The target was an HPr-rel-A system PqqD family protein from Gammaproteobacteria.

Target sequence: MDDSERLPRRAVLARLAISESGFVFDPTTGHSFIVNETGLVVLRRLQAGSPMRDLIVTLQDDYDAAPAELERDVLEFVGSLRKLVDAQ

Starting nanobody binder, numbered sequentially along the chain: QVQLVESGGGLVRPGGSLRLSCAASGSTSGIVLMGWYRQAPGKQRELVARITRTGTTDYADSVKGRFTISRDNAKNAVYLQMNSLKPEDTAVYYCNANDIRNMFELYWGQGTQVTVSS

Co-folded model of the target and the binder:
């Protein structure tokens, strides 16, 4: 499966203003939201262009969960993120 | 839903010790990161210590060498051993948890007061 079909585009991720506290602002949609510290780690890795497989390996080091479970959880997060950042 | 309950706060003299406990209940299978934050009057809430499921820790510089965070994954509990307490450590201490299945959710306890005073 091509990561570009399952992940937000780099340009969409790059426009987000992300604080160290987890506050996120999307200037295109005008939406703001908060992510927890785990979500911040994921979001920053995605902004940096990390492919899914590298992100999962990184999360496994700290979170002791099966790769398939981590991938499902990341894709759930990304799906919700897309709803927040989609332009009308 | 995750509920967090802190305990172990109190009044202690400078140089004393306290041990804080936090128990998580509810849908806890996705909790991957737990930690302690504190907020003194008139200040912003700040990180004290955090610990991952595999035991990797991170501490604020102001508490390194004095505080130790630990975690019991079977009990879904996190602990903060606070030694060599100073008046500057006086604050409400909050437990925090991160659920990888709900990365938009912030789970905080109600807080427990720690007062370090002569």
């Amino acid at each position: 499966m091509d990561d570009s079909e399952r992940l937000p585009r780099r340009a969409v991720l790059a426009r987000l203003a992300i604080s160290e506290s987890g506050f996120v602002f999307d200037p295109t949609t005008g939406h703001s939201f908060i992510v927890n510290e785990t979500g911040l780690v994921v979001l920053r890795r995605l902004q940096a262009g990390s492919p899914m497989r590298d992100l999962i390996v990184t999360l496994q080091d700290d979170y002791d969960a099966a790769p398939a479970e981590l991938e499902r959880d990341v894709l759930e997060f990304v799906g919700s993120l897309r709803k927040l950042v989609d332009a009308q | 839903q995750v509920q967090l309950v802190e305990s172990g706060g109190g009044l202690v003299r400078p140089g004393g010790s306290l041990r804080l406990s936090c128990a998580a209940s509810g849908s806890t299978s996705g909790i991957v990161l737990m930690g302690w934050y504190r907020q003194a009057p008139g200040k912003q809430r700040e990180l004290v210590a955090r610990i991952t499921r595999t035991g990797t820790t991170d501490y604020a510089d102001s508490v390194k060498g004095r505080f130790t965070i630990s975690r019991d994954n079977a009990k879904n509990a996190v602990y903060l051993q606070m030694n060599s307490l100073k008046p500057e450590d006086t604050a409400v201490y909050y437990c925090n948890a991160n659920d990888i299945r709900n990365m938009f959710e912030l789970y905080w306890g109600q807080g427990t007061q720690v007062t370090v005073s002569s």

All structures and binding effects described here were predicted by computation rather than measured.

## Mutant 1: Glu105 to Asn

Predicted affinity after substitution of Glu105 to Asn in CDR3 stood below that of the template, the best design so far and at this stage the starting nanobody. Both residues hydrogen-bonded to target Asn36 through their backbone. Elsewhere, binder Arg53 lost its packing against target Asp64, while binder Met103 gained contact with target Val74. These shifts did not clearly explain the decline, and Glu105 was retained.

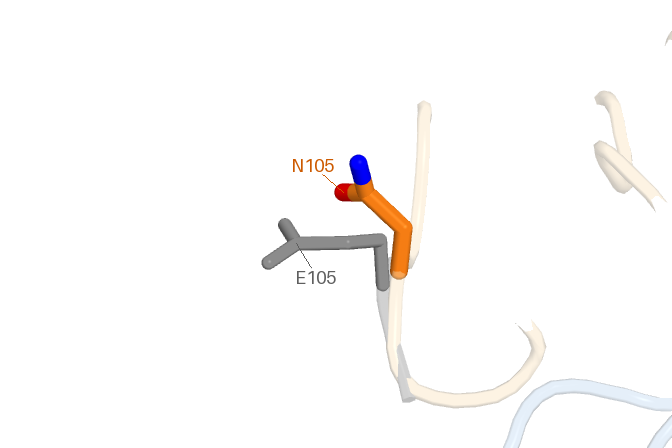
Glu105 to Asn, with the old side chain in gray and the new in orange; target residues, blue in the close-ups, were too distant to be drawn here. In every panel, a dashed line is a polar contact in that particular model; the discussion ignores those that don't recur across predictions.

## Mutant 2: Val32 to Ile

With Val32 changed to Ile in CDR1, the predicted interaction was severely undermined. Valine had packed against target Thr38 and Tyr63, whereas the mutant could not be placed reliably on the target. Isoleucine is larger by only a methylene group, which suggested that this site had little spare room. Val32 was kept.

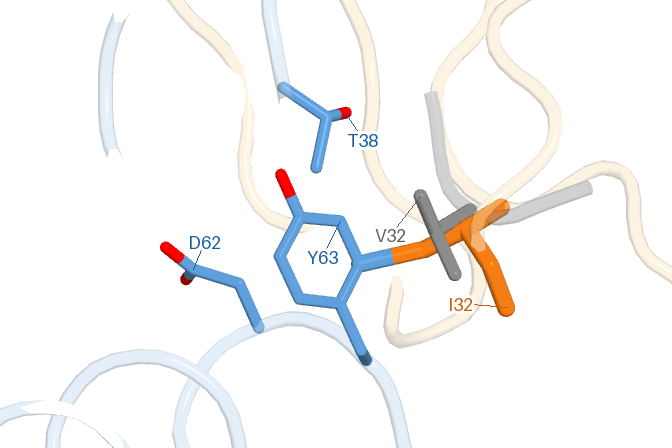
Val32 to Ile, with target Thr38, Asp62 and Tyr63.

## Mutant 3: Asn96 to Tyr

Substitution of Asn96 to Tyr, at the base of CDR3, greatly weakened the modelled interaction. Asparagine had only grazed target Glu37, and no dependable complex emerged with tyrosine. The bulky ring may have crowded that glutamate, which was held by binder Tyr37 and Arg50, or disturbed the loop. The substitution was discarded.

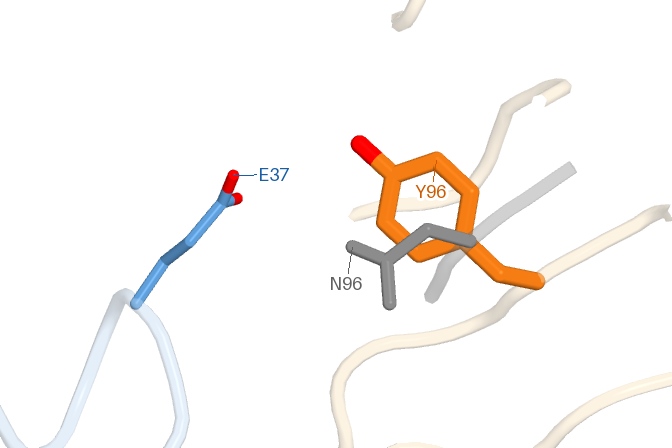
Asn96 to Tyr, with target Glu37.

## Mutant 4: Thr54 to Asn

Thr54 to Asn was evaluated in CDR2, and this binder was predicted to bind about as strongly as the template. Asparagine preserved the hydrogen bond to the backbone of target Asp61, as well as the backbone-to-backbone bond and packing with Asp62. It gave up threonine's other bond to Asp62 and its packing on Asp64, and binder Arg53 lost hydrogen bonds to the backbone of target Asp62 and Tyr63. Threonine's particular contacts thus appeared dispensable, but the template was left unchanged.

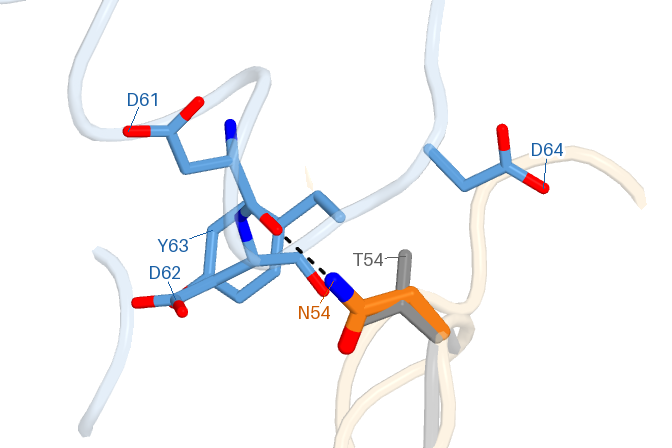
Thr54 to Asn, with target Asp61, Asp62, Tyr63 and Asp64.

## Mutant 5: Arg101 to Lys

In the Arg101 to Lys mutant, predicted recognition of the target was improved over the template. Arginine at this CDR3 position had made only marginal contact with target Asp73, whereas lysine formed salt bridges with Glu69 and Asp73, acidic residues a helical turn apart. Binder Asp99 also gained a backbone hydrogen bond to target Asn36. Better charge pairing probably outweighed the loss of a hydrogen bond from binder Asn98 to target Thr38 and of packing between binder Ile100 and target Tyr63. This mutant became the template.

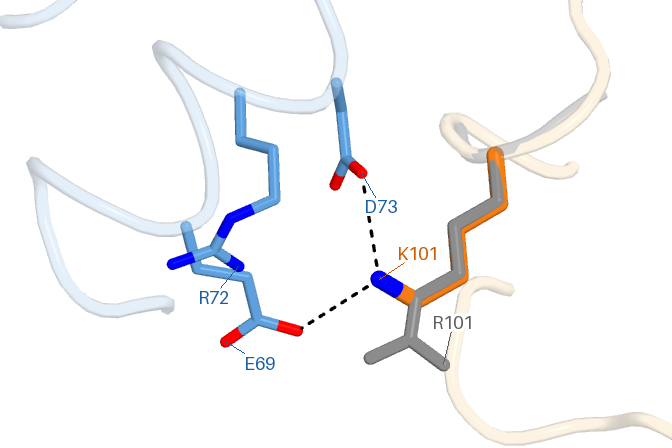
Arg101 to Lys, with target Glu69, Arg72 and Asp73.

## Mutant 6: Arg53 to Gly, Thr54 to Ile, Phe104 to Ala

After the combined substitutions Arg53 to Gly, Thr54 to Ile and Phe104 to Ala, computed affinity stood far below that of the template. No trustworthy binding orientation was found. In the template, the two CDR2 residues had engaged the target stretch from Asp61 to Asp64, and Phe104 in CDR3 had lain against target Phe33, Val35, Phe77, Ser80, Leu81 and Leu84. Removing an aromatic ring from this largely hydrophobic pocket was a plausible cause, but the individual effects could not be separated. None of these substitutions was adopted.

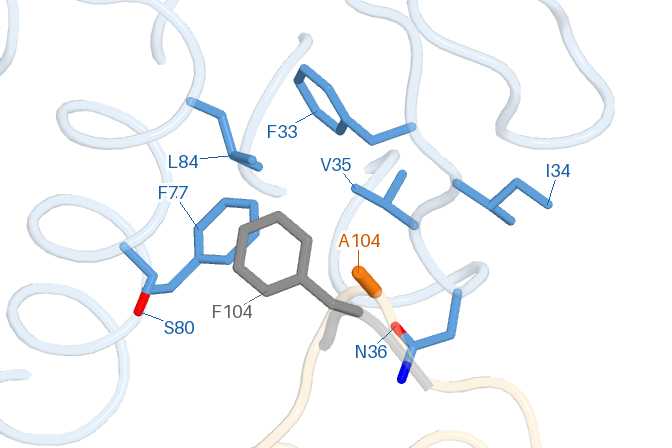
Phe104 to Ala, laid onto the earlier design's pose, with target Phe33, Ile34, Val35, Asn36, Phe77, Ser80 and Leu84.

## Mutant 7: Thr54 to Gly

Owing to the substitution of Thr54 to Gly, the predicted interaction was reinforced. Of threonine's contacts with target Asp61, Asp62 and Asp64, only the backbone-to-backbone hydrogen bond with Asp62 remained. Binder Asn98 and Ile100 recovered their contacts with target Thr38 and Tyr63, respectively, although binder Arg53 and Asp99 lost backbone bonds to target Asp62 and Asn36. Together with the neutral asparagine result, this suggested that the position served mainly through its backbone, and that glycine's flexibility let the binder settle more favorably. Gly54 was carried forward.

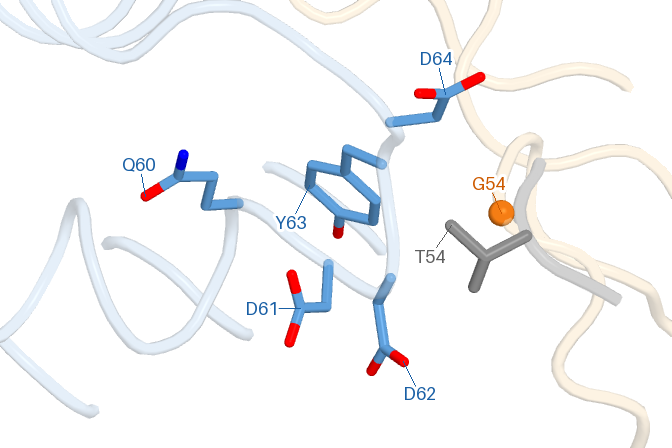
Thr54 to Gly, with the target stretch from Gln60 to Asp64.

## Mutant 8: Arg50 to Thr

Changing Arg50 to Thr in CDR2 weakened the predicted interaction with the target. Arginine had packed against target Glu37 and formed a salt bridge with it, while the short, neutral threonine made no persistent target contact. The glutamate therefore seemed to favor a positive partner long enough to reach it, and Arg50 was retained.

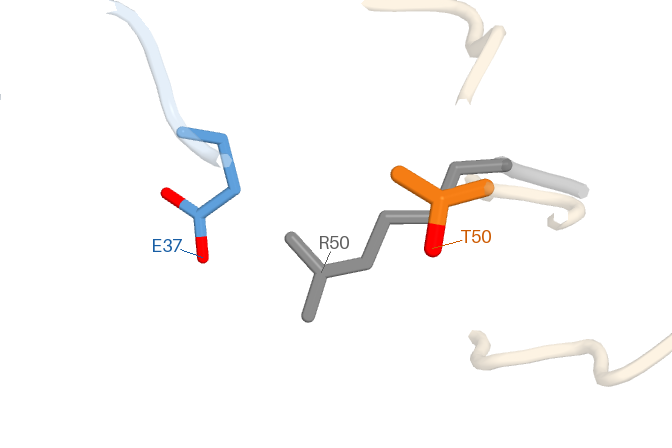
Arg50 to Thr, with target Glu37.

## Mutant 9: Thr28 to Ile, Lys101 to Arg, Leu106 to Gln

Thr28 to Ile, Lys101 to Arg and Leu106 to Gln were evaluated together, and this binder was expected to bind more strongly than the template. Position 28, in CDR1, had no steady target contact with either residue. Arg101 kept the salt bridge to target Glu69 but not that to Asp73, and was free of lysine's close approach to the like-charged target Arg72. At the end of CDR3, Gln106 preserved leucine's packing on target Ile34 and Asn36, and added hydrogen bonds to the backbone of Ser21 and Val35.

Binder Asp99 regained its backbone bond to target Asn36, while binder Val32 and Asn98 lost contacts with target Thr38, and binder Arg53 no longer packed on target Tyr63. This comparison could not assign the gain to any one substitution, and all three entered the template.

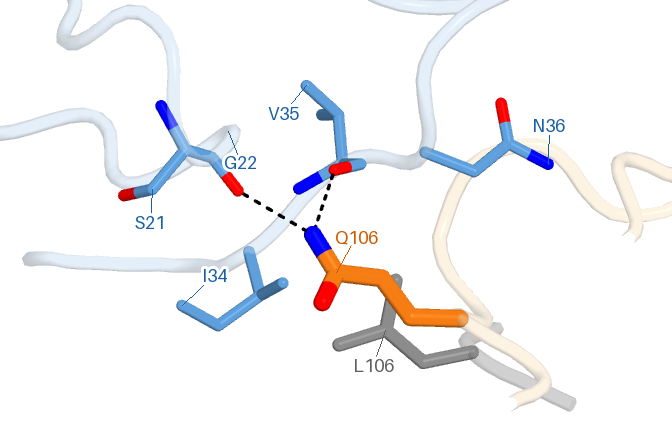
Leu106 to Gln, with target Ser21, Gly22, Ile34, Val35 and Asn36.

## Mutant 10: Arg101 to Asn

In the Arg101 to Asn mutant, modelled recognition of the target was poorer than in the template. A neutral hydrogen bond to target Asp73 replaced the salt bridge to Glu69. Neighboring contacts also shifted, with binder Ile100 leaving target Asp73 and binder Gln106 losing its bond to target Ser21. Since both lysine and arginine could pair with Glu69, a long, positive side chain appeared better suited to this acidic helix. Arg101 stayed.

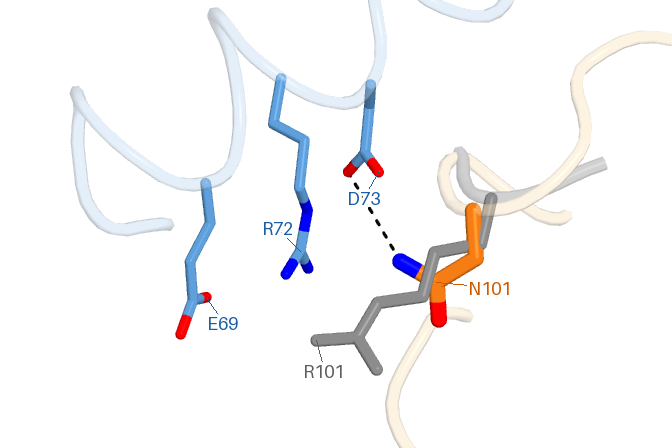
Arg101 to Asn, with target Glu69, Arg72 and Asp73.

## Mutant 11: Gln106 to Glu

Predicted affinity after substitution of Gln106 to Glu stood far below that of the template. Glutamine's hydrogen bonds to the backbone of target Ser21 and Val35 and its packing on Ile34 disappeared, and glutamate merely brushed Asn36 and Glu37. Although similar in shape, glutamate cannot donate hydrogen bonds to backbone carbonyls, and its charge may have been repelled by target Glu37. The earlier leucine, which also packed here, shared glutamine's neutrality. Gln106 was kept.

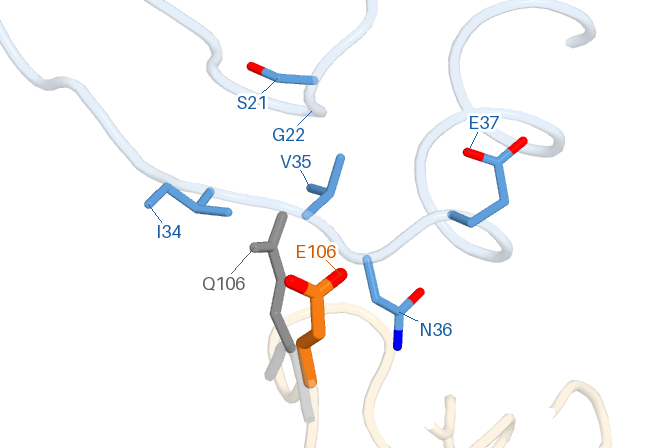
Gln106 to Glu, with target Ser21, Gly22 and the stretch from Ile34 to Glu37.

## Mutant 12: Arg53 to Tyr, Thr56 to Ile, Ile100 to Val

With Arg53 changed to Tyr, Thr56 to Ile and Ile100 to Val, the computed interaction was greatly undermined. Tyr53 still engaged the target from Asp62 to Asp64, but carried no positive charge to complement that acidic stretch. Ile56, also in CDR2, lacked the hydroxyl with which threonine had bonded to target Asp62. The shorter Val100 packed on target Tyr63 but no longer on Asp73. Binder Leu33 and Thr52 also lost contacts. Any of the substitutions could have contributed, and all were discarded.

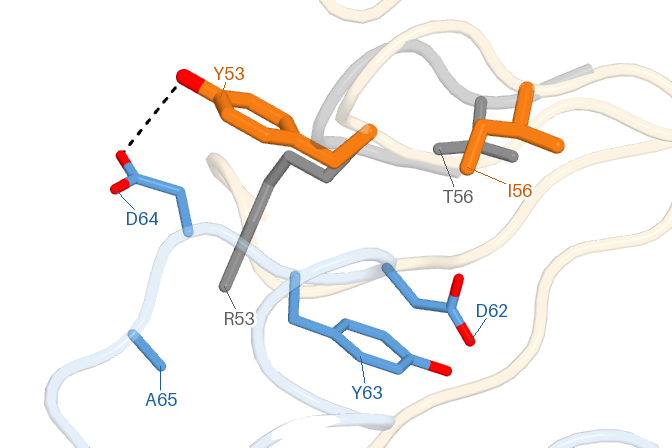
Arg53 to Tyr and Thr56 to Ile, with target Asp62, Tyr63, Asp64 and Ala65.

## Mutant 13: Glu105 to Lys

Substitution of Glu105 to Lys left the predicted interaction with the target essentially unaltered. The backbone hydrogen bond to target Asn36 persisted, and binder Met103 gained contact with target Val74. Tolerance of a charge reversal argued against an electrostatic role, and made a lost charge an unlikely explanation for the earlier decline with asparagine. The template retained Glu105.

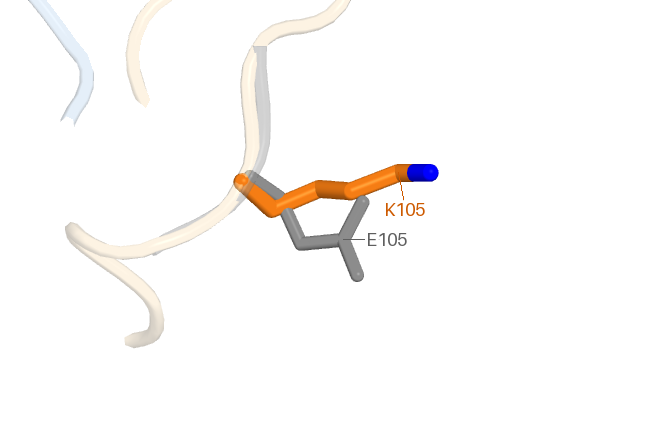
Glu105 to Lys, with no target residue near enough to be drawn.

## Mutant 14: Ile100 to Tyr

Ile100 to Tyr was evaluated in CDR3, and this binder was predicted to bind far more weakly than the template. Isoleucine had packed on target Tyr63 and Asp73. Tyrosine kept Asp73, reached Ala65 and Leu70, and hydrogen-bonded to Glu69, but left Tyr63. Binder Arg53 also lost its bond to the backbone of target Tyr63, and binder Gln106 lost target Ser21 and Ile34. The larger ring apparently made its new contacts at the expense of the fit elsewhere, and it was not adopted.

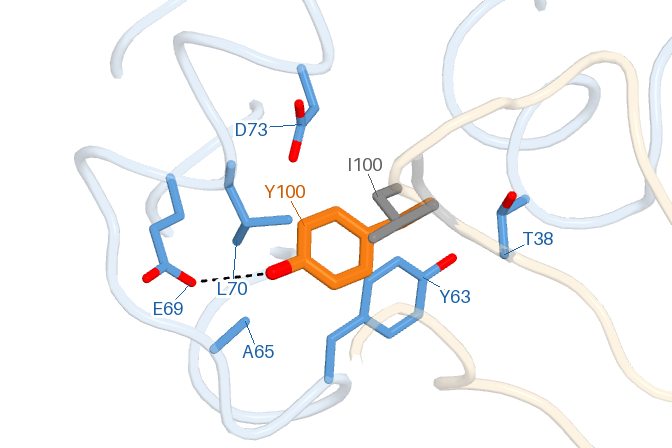
Ile100 to Tyr, with target Thr38, Tyr63, Ala65, Glu69, Leu70 and Asp73.

## Mutant 15: Asp99 to Gln

In the Asp99 to Gln mutant, predicted recognition was much poorer than in the template. The backbone hydrogen bond from this CDR3 position moved from target Asn36 to Thr38. Binder Asn98 lost its packing on target Glu37, binder Arg53 its packing on target Asp64, and binder Gln106 its bond to target Ser21. Because aspartate had touched the target only through its backbone, its side chain may have served to shape the loop. Asp99 was retained.

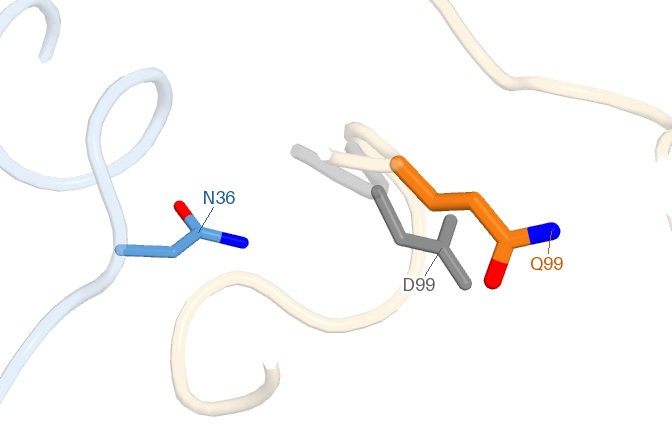
Asp99 to Gln, with target Asn36.

## Mutant 16: Ile28 to Thr

After reversion of Ile28 to Thr, computed affinity stood far below that of the template. Neither residue contacted the target persistently, yet binder Gln106 lost target Ser21 and Ile34, and binder Asp99 lost its bond to target Asn36. This reversion isolated one substitution from mutant 9 and showed that Ile28 mattered in that background. An indirect effect on loop conformation was possible, although the contacts did not establish a mechanism. Ile28 was kept.

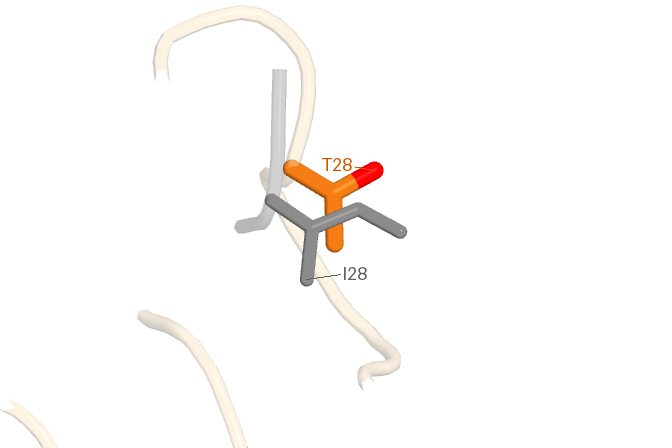
Ile28 to Thr, with no target residue near enough to be drawn.

## Overall design and preferences of the target

Mutant 9 was the best design overall, with a confidently modelled interface and predicted binding far stronger than that of the starting nanobody. Its net substitutions were Thr28 to Ile, Thr54 to Gly and Leu106 to Gln.

Final sequence: QVQLVESGGGLVRPGGSLRLSCAASGSISGIVLMGWYRQAPGKQRELVARITRGGTTDYADSVKGRFTISRDNAKNAVYLQMNSLKPEDTAVYYCNANDIRNMFEQYWGQGTQVTVSS

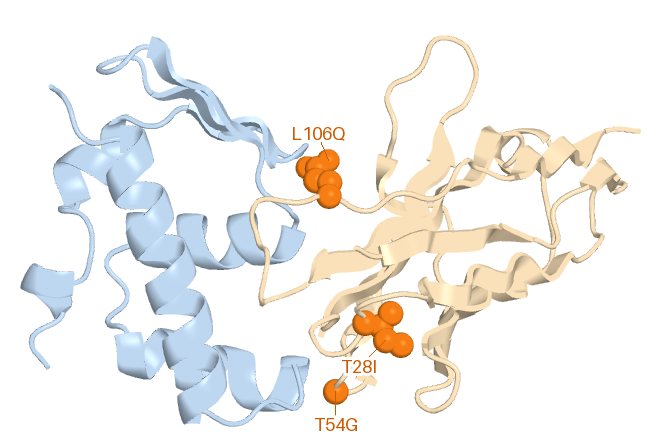
The final complex, with the target in pale blue, the binder in pale orange and the side chains that differ from the start as orange spheres.

The predictions favored an interface centered on CDR3, whose backbone at positions 99, 102, 103 and 105 hydrogen-bonded to target Asn36. Binder Met103 and Phe104 supplied large nonpolar side chains to the surface around target Phe77, although neither was tested alone. A neutral hydrogen-bond donor at binder position 106 suited the backbone of target Ser21 and Val35. Long, positive side chains were favored at binder position 50, facing target Glu37, and at 101, facing Glu69. Target Tyr63 was best matched by the aliphatic binder residues Val32 and Ile100, while CDR2 engaged target Asp62 to Asp64 through Thr52, Arg53, Thr56 and a favored glycine at 54.

Binder Ile28 and Asp99 were preferred despite making no steady side-chain contact with the target. The predictions disfavored added bulk at binder positions 32, 96 and 100, short neutral residues at 50 and 101, asparagine at 105, and a negative charge at 106.